The target was Leucine rich repeat containing 20, from Hominoidea.

Target sequence: MTTFSQLRELHLEGNFLHRLPSEVSALQHLKAIDLSRNQFQDFPEQLTALPALETINLEENEIVDVPVEKLAAMPALRSINLRFNPLNAEVRVIAPPLIKFDMLMSPEGARAPLP

Starting antibody Fv, with heavy (HC) and light (LC) chains each numbered sequentially: VH: QVQLQESGPGLVAPSQSLSITCTVSGFSLSRYRVNWVRQPPGKGLEWLGMINYRGDTSYNSALKSRLSISKDNSKSQVFLKMNSLHTDDTARYYCARLHSGYMNYWGQGTTVTVSS VL: DIVLTQSPASLSASVGETVTITCRASGNIDDDLAWYQQKQGKSPQLLVYYADELEDGVPSRFSGSGSGTQYSLKINSLQPDDFGSYYCQHNNDTVTFGGGTKLEIK

This is the structural model for those sequences.
Amino acid sequence: MTTFSQLRELHLEGNFLHRLPSEVSALQHLKAIDLSRNQFQDFPEQLTALPALETINLEENEIVDVPVEKLAAMPALRSINLRFNPLNAEVRVIAPPLIKFDMLMSPEGARAPLP
Amino acid sequence: QVQLQESGPGLVAPSQSLSITCTVSGFSLSRYRVNWVRQPPGKGLEWLGMINYRGDTSYNSALKSRLSISKDNSKSQVFLKMNSLHTDDTARYYCARLHSGYMNYWGQGTTVTVSS
Amino acid sequence: DIVLTQSPASLSASVGETVTITCRASGNIDDDLAWYQQKQGKSPQLLVYYADELEDGVPSRFSGSGSGTQYSLKINSLQPDDFGSYYCQHNNDTVTFGGGTKLEIK
């Protein structure tokens, strides 16, 4: 049986997730994850331990705070989309000097455009 | 410090409507969701519904037709309305806020008795 | 919808004993389970989240365990302050509580 651990991309967008499935922590080869349009209120910090992860999409969740220092330390991360989350003002101040990759944020209170 | 406090009518007649206000402090309703839970006398906890930071709501399916949750961010207030009351709606009503994915900040609750 | 079945519904025990309360889910909930304590006349208080993570300030004699559909709360060396009711809870698009377990002094 092919193991879950070989997965390179994981698409979980548009669900009612408020917590990352525990199996995701074992995905040593995962390069991209889409968690957009879910109900995360806490940042899923298990993602920061994934060595190959390059792209995180958390657009349209309920995230207030992010672990900026842990994100900055991720070895492969190149892009994180946090648009349309209720991020606190501290994140918006702390992230620019520490984050050297694409970190997408929207203005305070902005809503996602309709398709 | 995070606080929630419920205020309700105490006694309400059957077939009427219930309105309860949850006043919050120590956090912003523009960033956090609030849940409503009730507990009939001598019985367990029953989730009623929630309202998120954007104003989207979700309800207990068995009660959905009678429930309405709304809020006023500027007043730090969340409102629960329940129509068509029955005597078995007698309960203590709580509002609660999420921490670490679960409800660790609860109001004291307010007792509502539905009786003629 | 997920249904949570707690057992036992009530339990009598003495101070110093170790007790275990169980919660069974009607389907796999992937450790997405919390435990609450409610003392007589008080609001519920979170004890455990994510099946086995203790909330800050909760004594280490409380522990949660389990996976899949089967979960337990263990209380070592019961103290007088531990008597009351205990509820498990699962959260997805809605919130579900177990029926509760009343822990009484023997």

Every structure here was modelled, and every statement about binding is a computed prediction rather than a measurement.

## Variant 1: CDR-H2

HC Y53→H left predicted binding essentially unchanged. Histidine still lay against target E62 and P86 but lost the tyrosine's hydrogen bonds to the backbone of target N61 and F84, while HC R54 gained contact with target R111. Those bonds appeared dispensable or easily offset. The starting design remained the baseline.

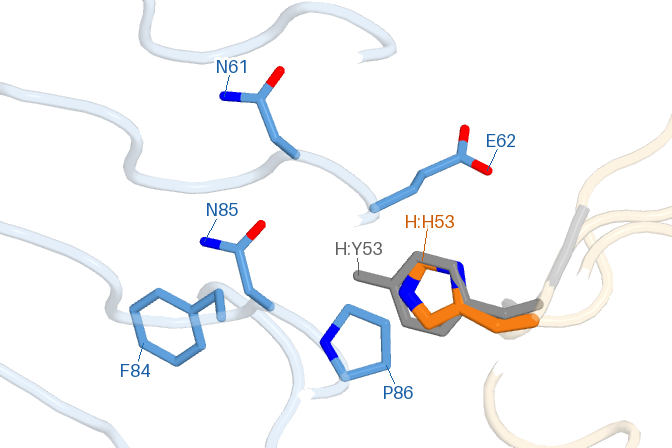
HC Y53→H near target N61, E62, F84 and P86, with the old side chain gray, the new one orange and target residues blue. Only one of the repeated predictions is pictured each time, with dashes for its possible hydrogen bonds; the text goes by what most predictions agree on, which may be fewer bonds.

## Variant 2: Across the heavy-chain loops

HC Y32→F + HC Y53→L + HC S100→T had a neutral predicted effect and was not kept. HC F32 lost contact with target V64, and HC L53 gave up the tyrosine's hydrogen bonds. Possibly in compensation, HC T100 settled against target D42 and bonded through its backbone to target Q41.

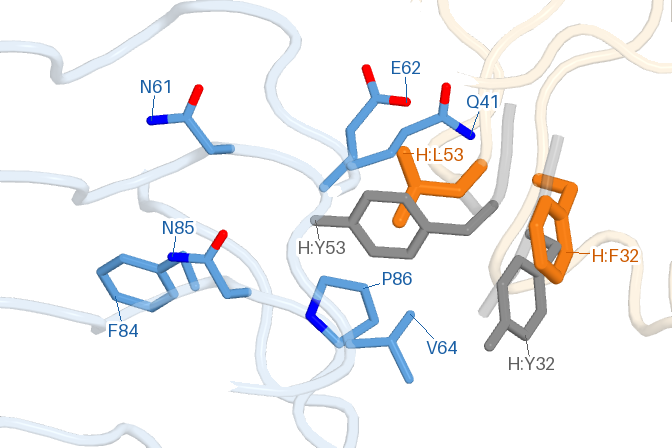
HC Y53→L and HC Y32→F with target Q41, E62, V64 and P86.

## Variant 3: CDR-H3 and CDR-L3

With HC Y102→K + LC N91→K + LC N92→Y, predicted binding was stronger, making this the new baseline. HC K102 gave up the tyrosine's contact with target H18. LC K91 stayed against that histidine but exchanged a backbone hydrogen bond to it for a bond to target Q39. Where LC N92 had only grazed the surface, the larger tyrosine met target F16 and hydrogen-bonded to N15. HC L98 and H99 also engaged target Q41 and D42. No single substitution could be credited.

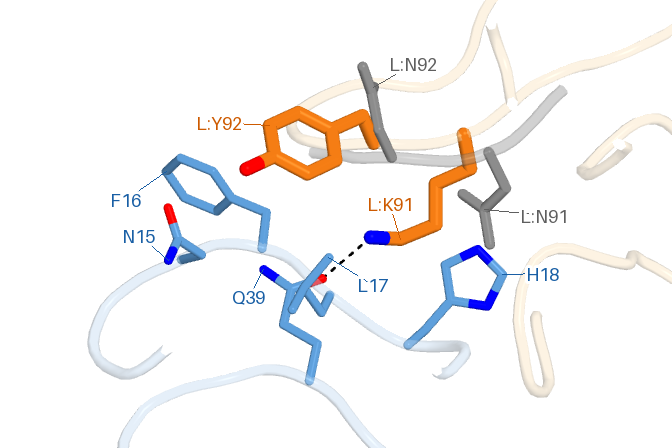
LC N92→Y and LC N91→K with target N15, F16, H18 and Q39.

## Variant 4: CDR-H1, CDR-H2 and CDR-L3

HC R31→K + HC Y53→F + LC K91→Y + LC Y92→G roughly matched the baseline in silico and was set aside. HC K31 and LC Y91 reproduced their predecessors' contacts. HC F53 lost the bond to target N61, and LC G92 let go of target N15 and F16. The contacts did not explain why these losses cost so little.

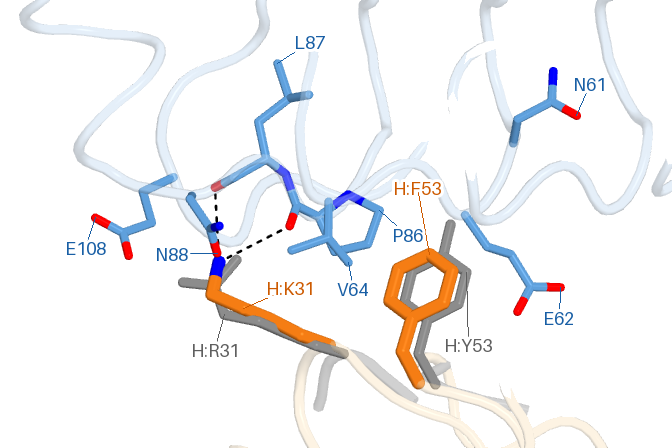
HC R31→K and HC Y53→F beside target N61, E62, V64 and P86.

## Variant 5: CDR1 and CDR2 of both chains

Predicted binding was far weaker after HC Y32→V + HC Y53→L + LC D30→R + LC Y50→Q, so the baseline stood. Previously, the HC tyrosines had covered target V64, E62 and P86, LC D30 had bonded to target R19 and S22, and LC Y50 had leaned on target R19. The variant could not be placed reliably, leaving its contacts unknown. Removing several aromatic rings while adding positive charge near target R19 may have been too disruptive.

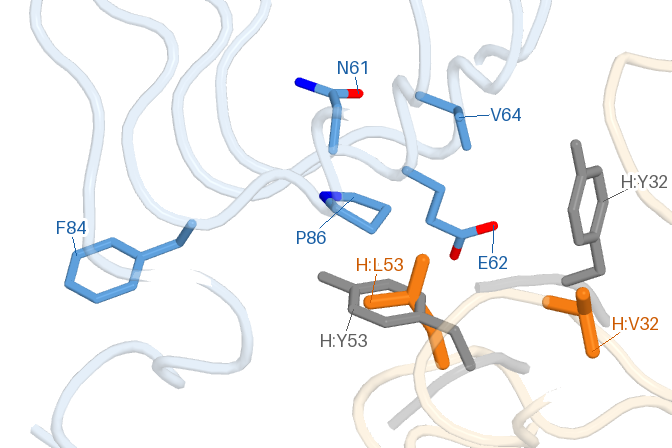
HC Y53→L and HC Y32→V with target E62, V64 and P86.

## Variant 6: CDR-L3

LC D93→E improved predicted binding and joined the baseline. Both acids rested against target F16, and the only new contact was a backbone hydrogen bond from HC R54 to target R111. Glutamate keeps the charge and adds a methylene group, which may have fitted the aromatic ring better.

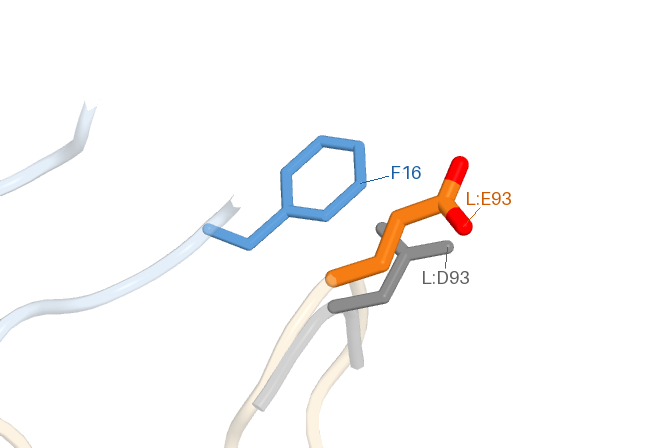
LC D93→E beside target F16.

## Variant 7: Across the heavy-chain loops

HC S30→A + HC R31→K + HC Y53→F + HC M103→L outperformed the baseline in silico and replaced it. HC K31 kept the arginine's contacts with target V64, P86 and L87 but lost its salt bridge to target E108. HC F53 stayed against target E62 and P86, without the hydroxyl's hydrogen bonds. HC position 30 remained marginal, and HC position 103 still had no lasting contact. Elsewhere, HC R33 gained a hydrogen bond to target Q39, while CDR-H3 lost some contact with target H18 and Q41. These mixed changes gave no clear reason for the gain.

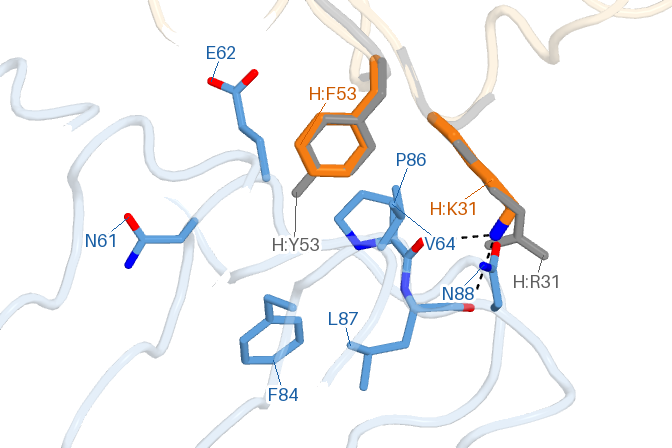
HC R31→K and HC Y53→F with target E62, V64, P86 and L87.

## Variant 8: CDR-H2, CDR-H3 and CDR-L1

The predicted effect of HC F53→M + HC L98→N + HC S100→Q + LC D30→H was negative, and the set was dropped. Most contacts survived, but HC Q100 pressed against target D42 without the serine's hydrogen bond, and HC R33 lost its bond to target Q39. These losses may have outweighed any relief from removing the LC D30 charge near target E23.

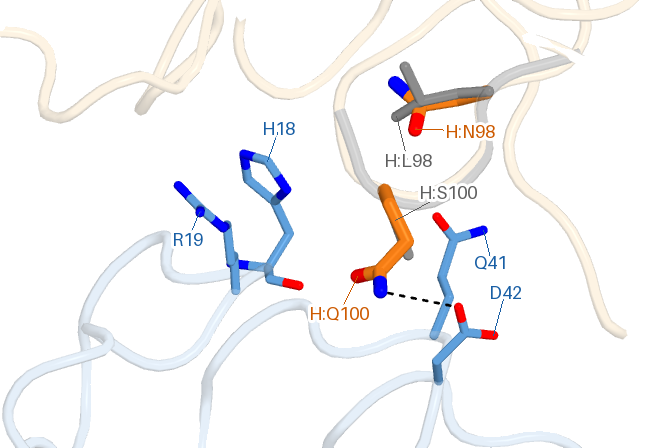
HC S100→Q and HC L98→N near target H18, Q41 and D42.

## Variant 9: Heavy-chain loops and CDR-L3

HC K31→R + HC F53→H + HC K102→R + LC Y92→N reduced predicted binding and was not adopted. HC R31 restored the salt bridge to target E108, HC H53 kept the ring's contacts, and HC R102 stayed unengaged. LC N92 lost the tyrosine's packing with target F16 and L17, plausibly because a small polar amide covers hydrophobic surface poorly.

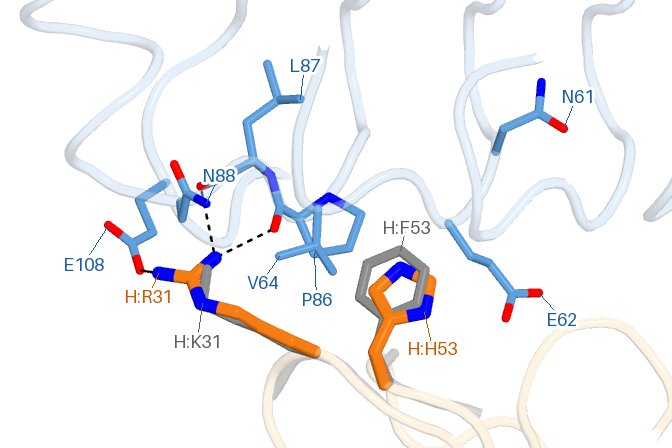
HC K31→R and HC F53→H with target E62, V64, P86 and E108.

## Variant 10: CDR-H1, CDR-L1 and CDR-L3

With HC R33→L + LC D31→E + LC Y92→F, the modelled interaction got much weaker, and the baseline held. HC L33 touched target Q41 and E62 but could not replace the arginine's salt bridge to E62 or hydrogen bond to target Q39, probably the main cost. LC F92 retained target F16 but lost L17, while LC position 31 stayed peripheral.

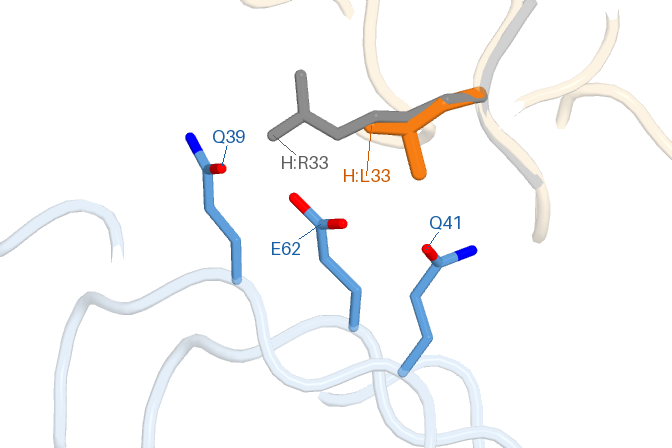
HC R33→L among target Q39, Q41 and E62.

## Variant 11: LC position 31

After LC D31→S, predicted binding was about the same, so aspartate stayed. Either residue merely brushed target R19, suggesting that this charge contributed little. Elsewhere, HC G101 gained a backbone bond to target H18 as HC R54 lost its bond to target R111.

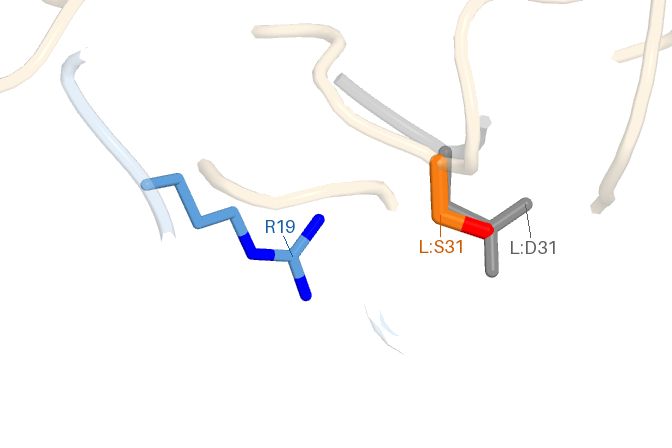
LC D31→S beside target R19.

## Variant 12: CDR-H1 and both CDR3 loops

HC K31→R + HC N104→D + LC Y92→N + LC E93→D underperformed in silico and was discarded. HC R31 again reached target E108, while LC N92 again surrendered the packing with target F16 and L17. HC position 104 had no stable contact either way. LC D93 still touched target F16, but reversing the favorable substitution of variant 6 may have added to the loss.

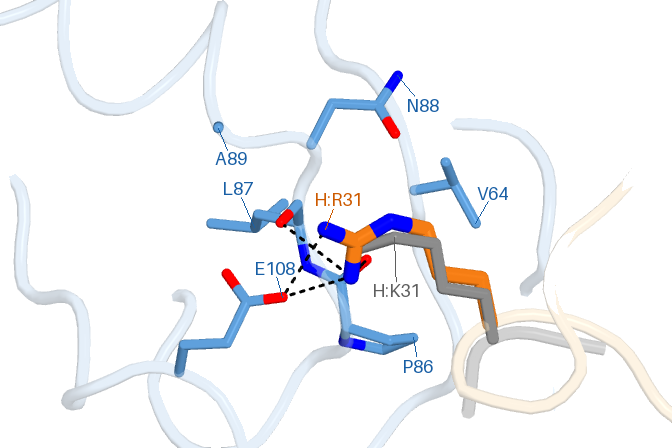
HC K31→R near target V64, P86, L87 and E108.

## Variant 13: LC position 32

LC D32→I sharply reduced predicted binding and was rejected. Aspartate had hydrogen-bonded to target H18, whereas isoleucine could only rest against it. This lone substitution isolated the position's importance and suggested that the histidine needed a polar partner here, for which hydrophobic contact was a poor replacement.

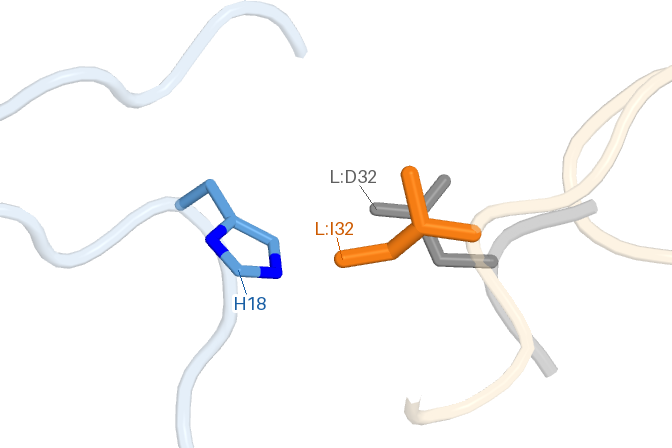
LC D32→I beside target H18, with the old binder laid onto the new pose.

## Variant 14: CDR-H1 and CDR-H3

HC K31→V + HC Y32→L + HC H99→E + HC S100→H had a strongly negative predicted effect and was not kept. HC V31, short and nonpolar, lost the hydrogen bonds to the backbone of target P86 and L87. HC E99 lost the histidine's hold on target D42, perhaps through repulsion between the acids, and HC L98 lost its bond to target Q41. HC H100 preserved the serine's bonds and HC position 32 remained marginal, making these less likely causes.

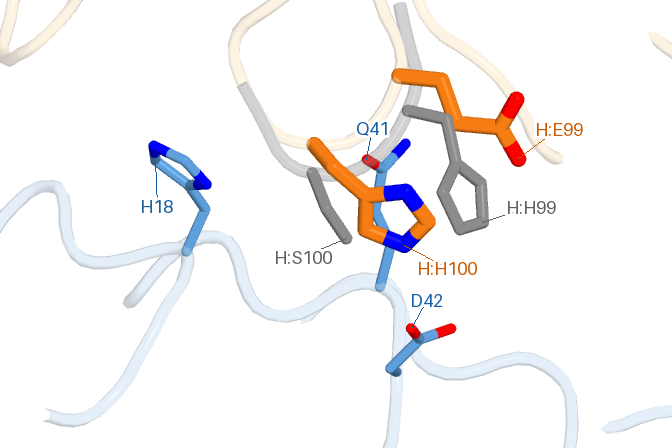
HC S100→H and HC H99→E with target H18, Q41 and D42.

## Variant 15: HC positions 31, 32 and 100

The modelled interaction got weaker with HC K31→R + HC Y32→M + HC S100→K, leaving the baseline in place. HC R31 bridged to target E108 and shifted its packing from target P86 to N88. HC M32, like the tyrosine, hardly reached the target. HC K100 lay against target D42 but formed no salt bridge and lost the serine's hydrogen bond, a possible cause of the decline despite new contacts elsewhere.

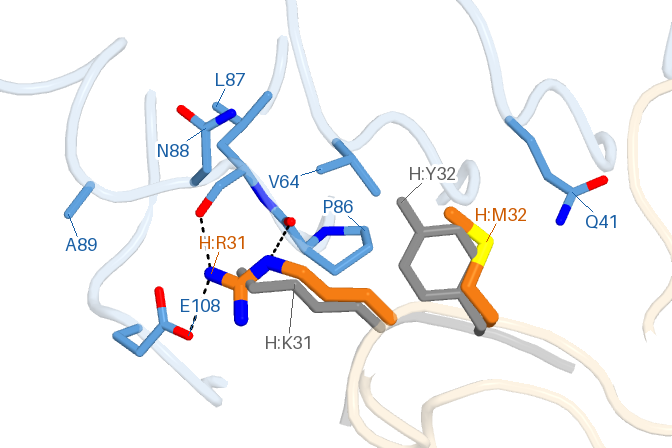
HC K31→R and HC Y32→M near target Q41, V64, N88 and E108.

## The best design and what the target favored

Variant 7 was the best overall, with a confidently modelled interface and predicted binding far stronger than at the start. It carried HC S30→A + HC R31→K + HC Y53→F + HC Y102→K + HC M103→L + LC N91→K + LC N92→Y + LC D93→E.

Final sequence: VH: QVQLQESGPGLVAPSQSLSITCTVSGFSLAKYRVNWVRQPPGKGLEWLGMINFRGDTSYNSALKSRLSISKDNSKSQVFLKMNSLHTDDTARYYCARLHSGKLNYWGQGTTVTVSS VL: DIVLTQSPASLSASVGETVTITCRASGNIDDDLAWYQQKQGKSPQLLVYYADELEDGVPSRFSGSGSGTQYSLKINSLQPDDFGSYYCQHKYETVTFGGGTKLEIK

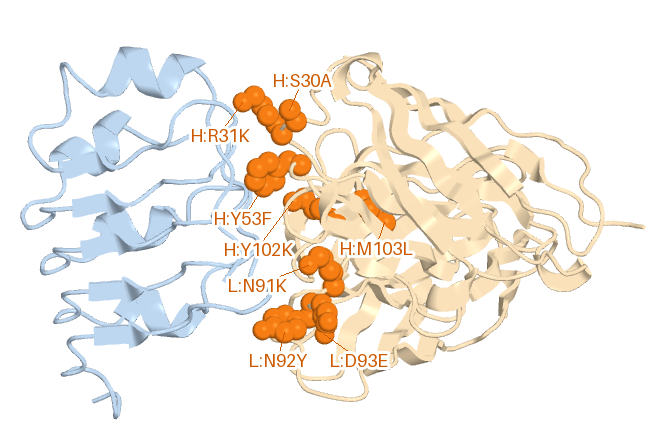
The final complex, with the target pale blue, the binder pale orange and side chains that differ from the start as orange spheres.

The predictions favored matched partners for the target's polar residues: aspartate at LC 32 for H18, arginine at HC 33 for E62 and Q39, and histidine at HC 99 and serine at HC 100 for D42. Of these, only LC 32 was tested alone. A long hydrogen-bond donor at HC 31 suited the backbone of target P86 and L87, and lysine sufficed, since variants restoring arginine's salt bridge never came out ahead. A donor at LC 91 likewise suited target Q39.

For packing, the predictions favored tyrosine at LC 92 and glutamate at LC 93 around target F16. Phenylalanine at HC 53 served against target E62 and P86, although that position tolerated alternatives. The models argued against hydrophobic replacements for the key polar residues and, more tentatively, against placing an acid beside target D42 or removing several interface tyrosines together.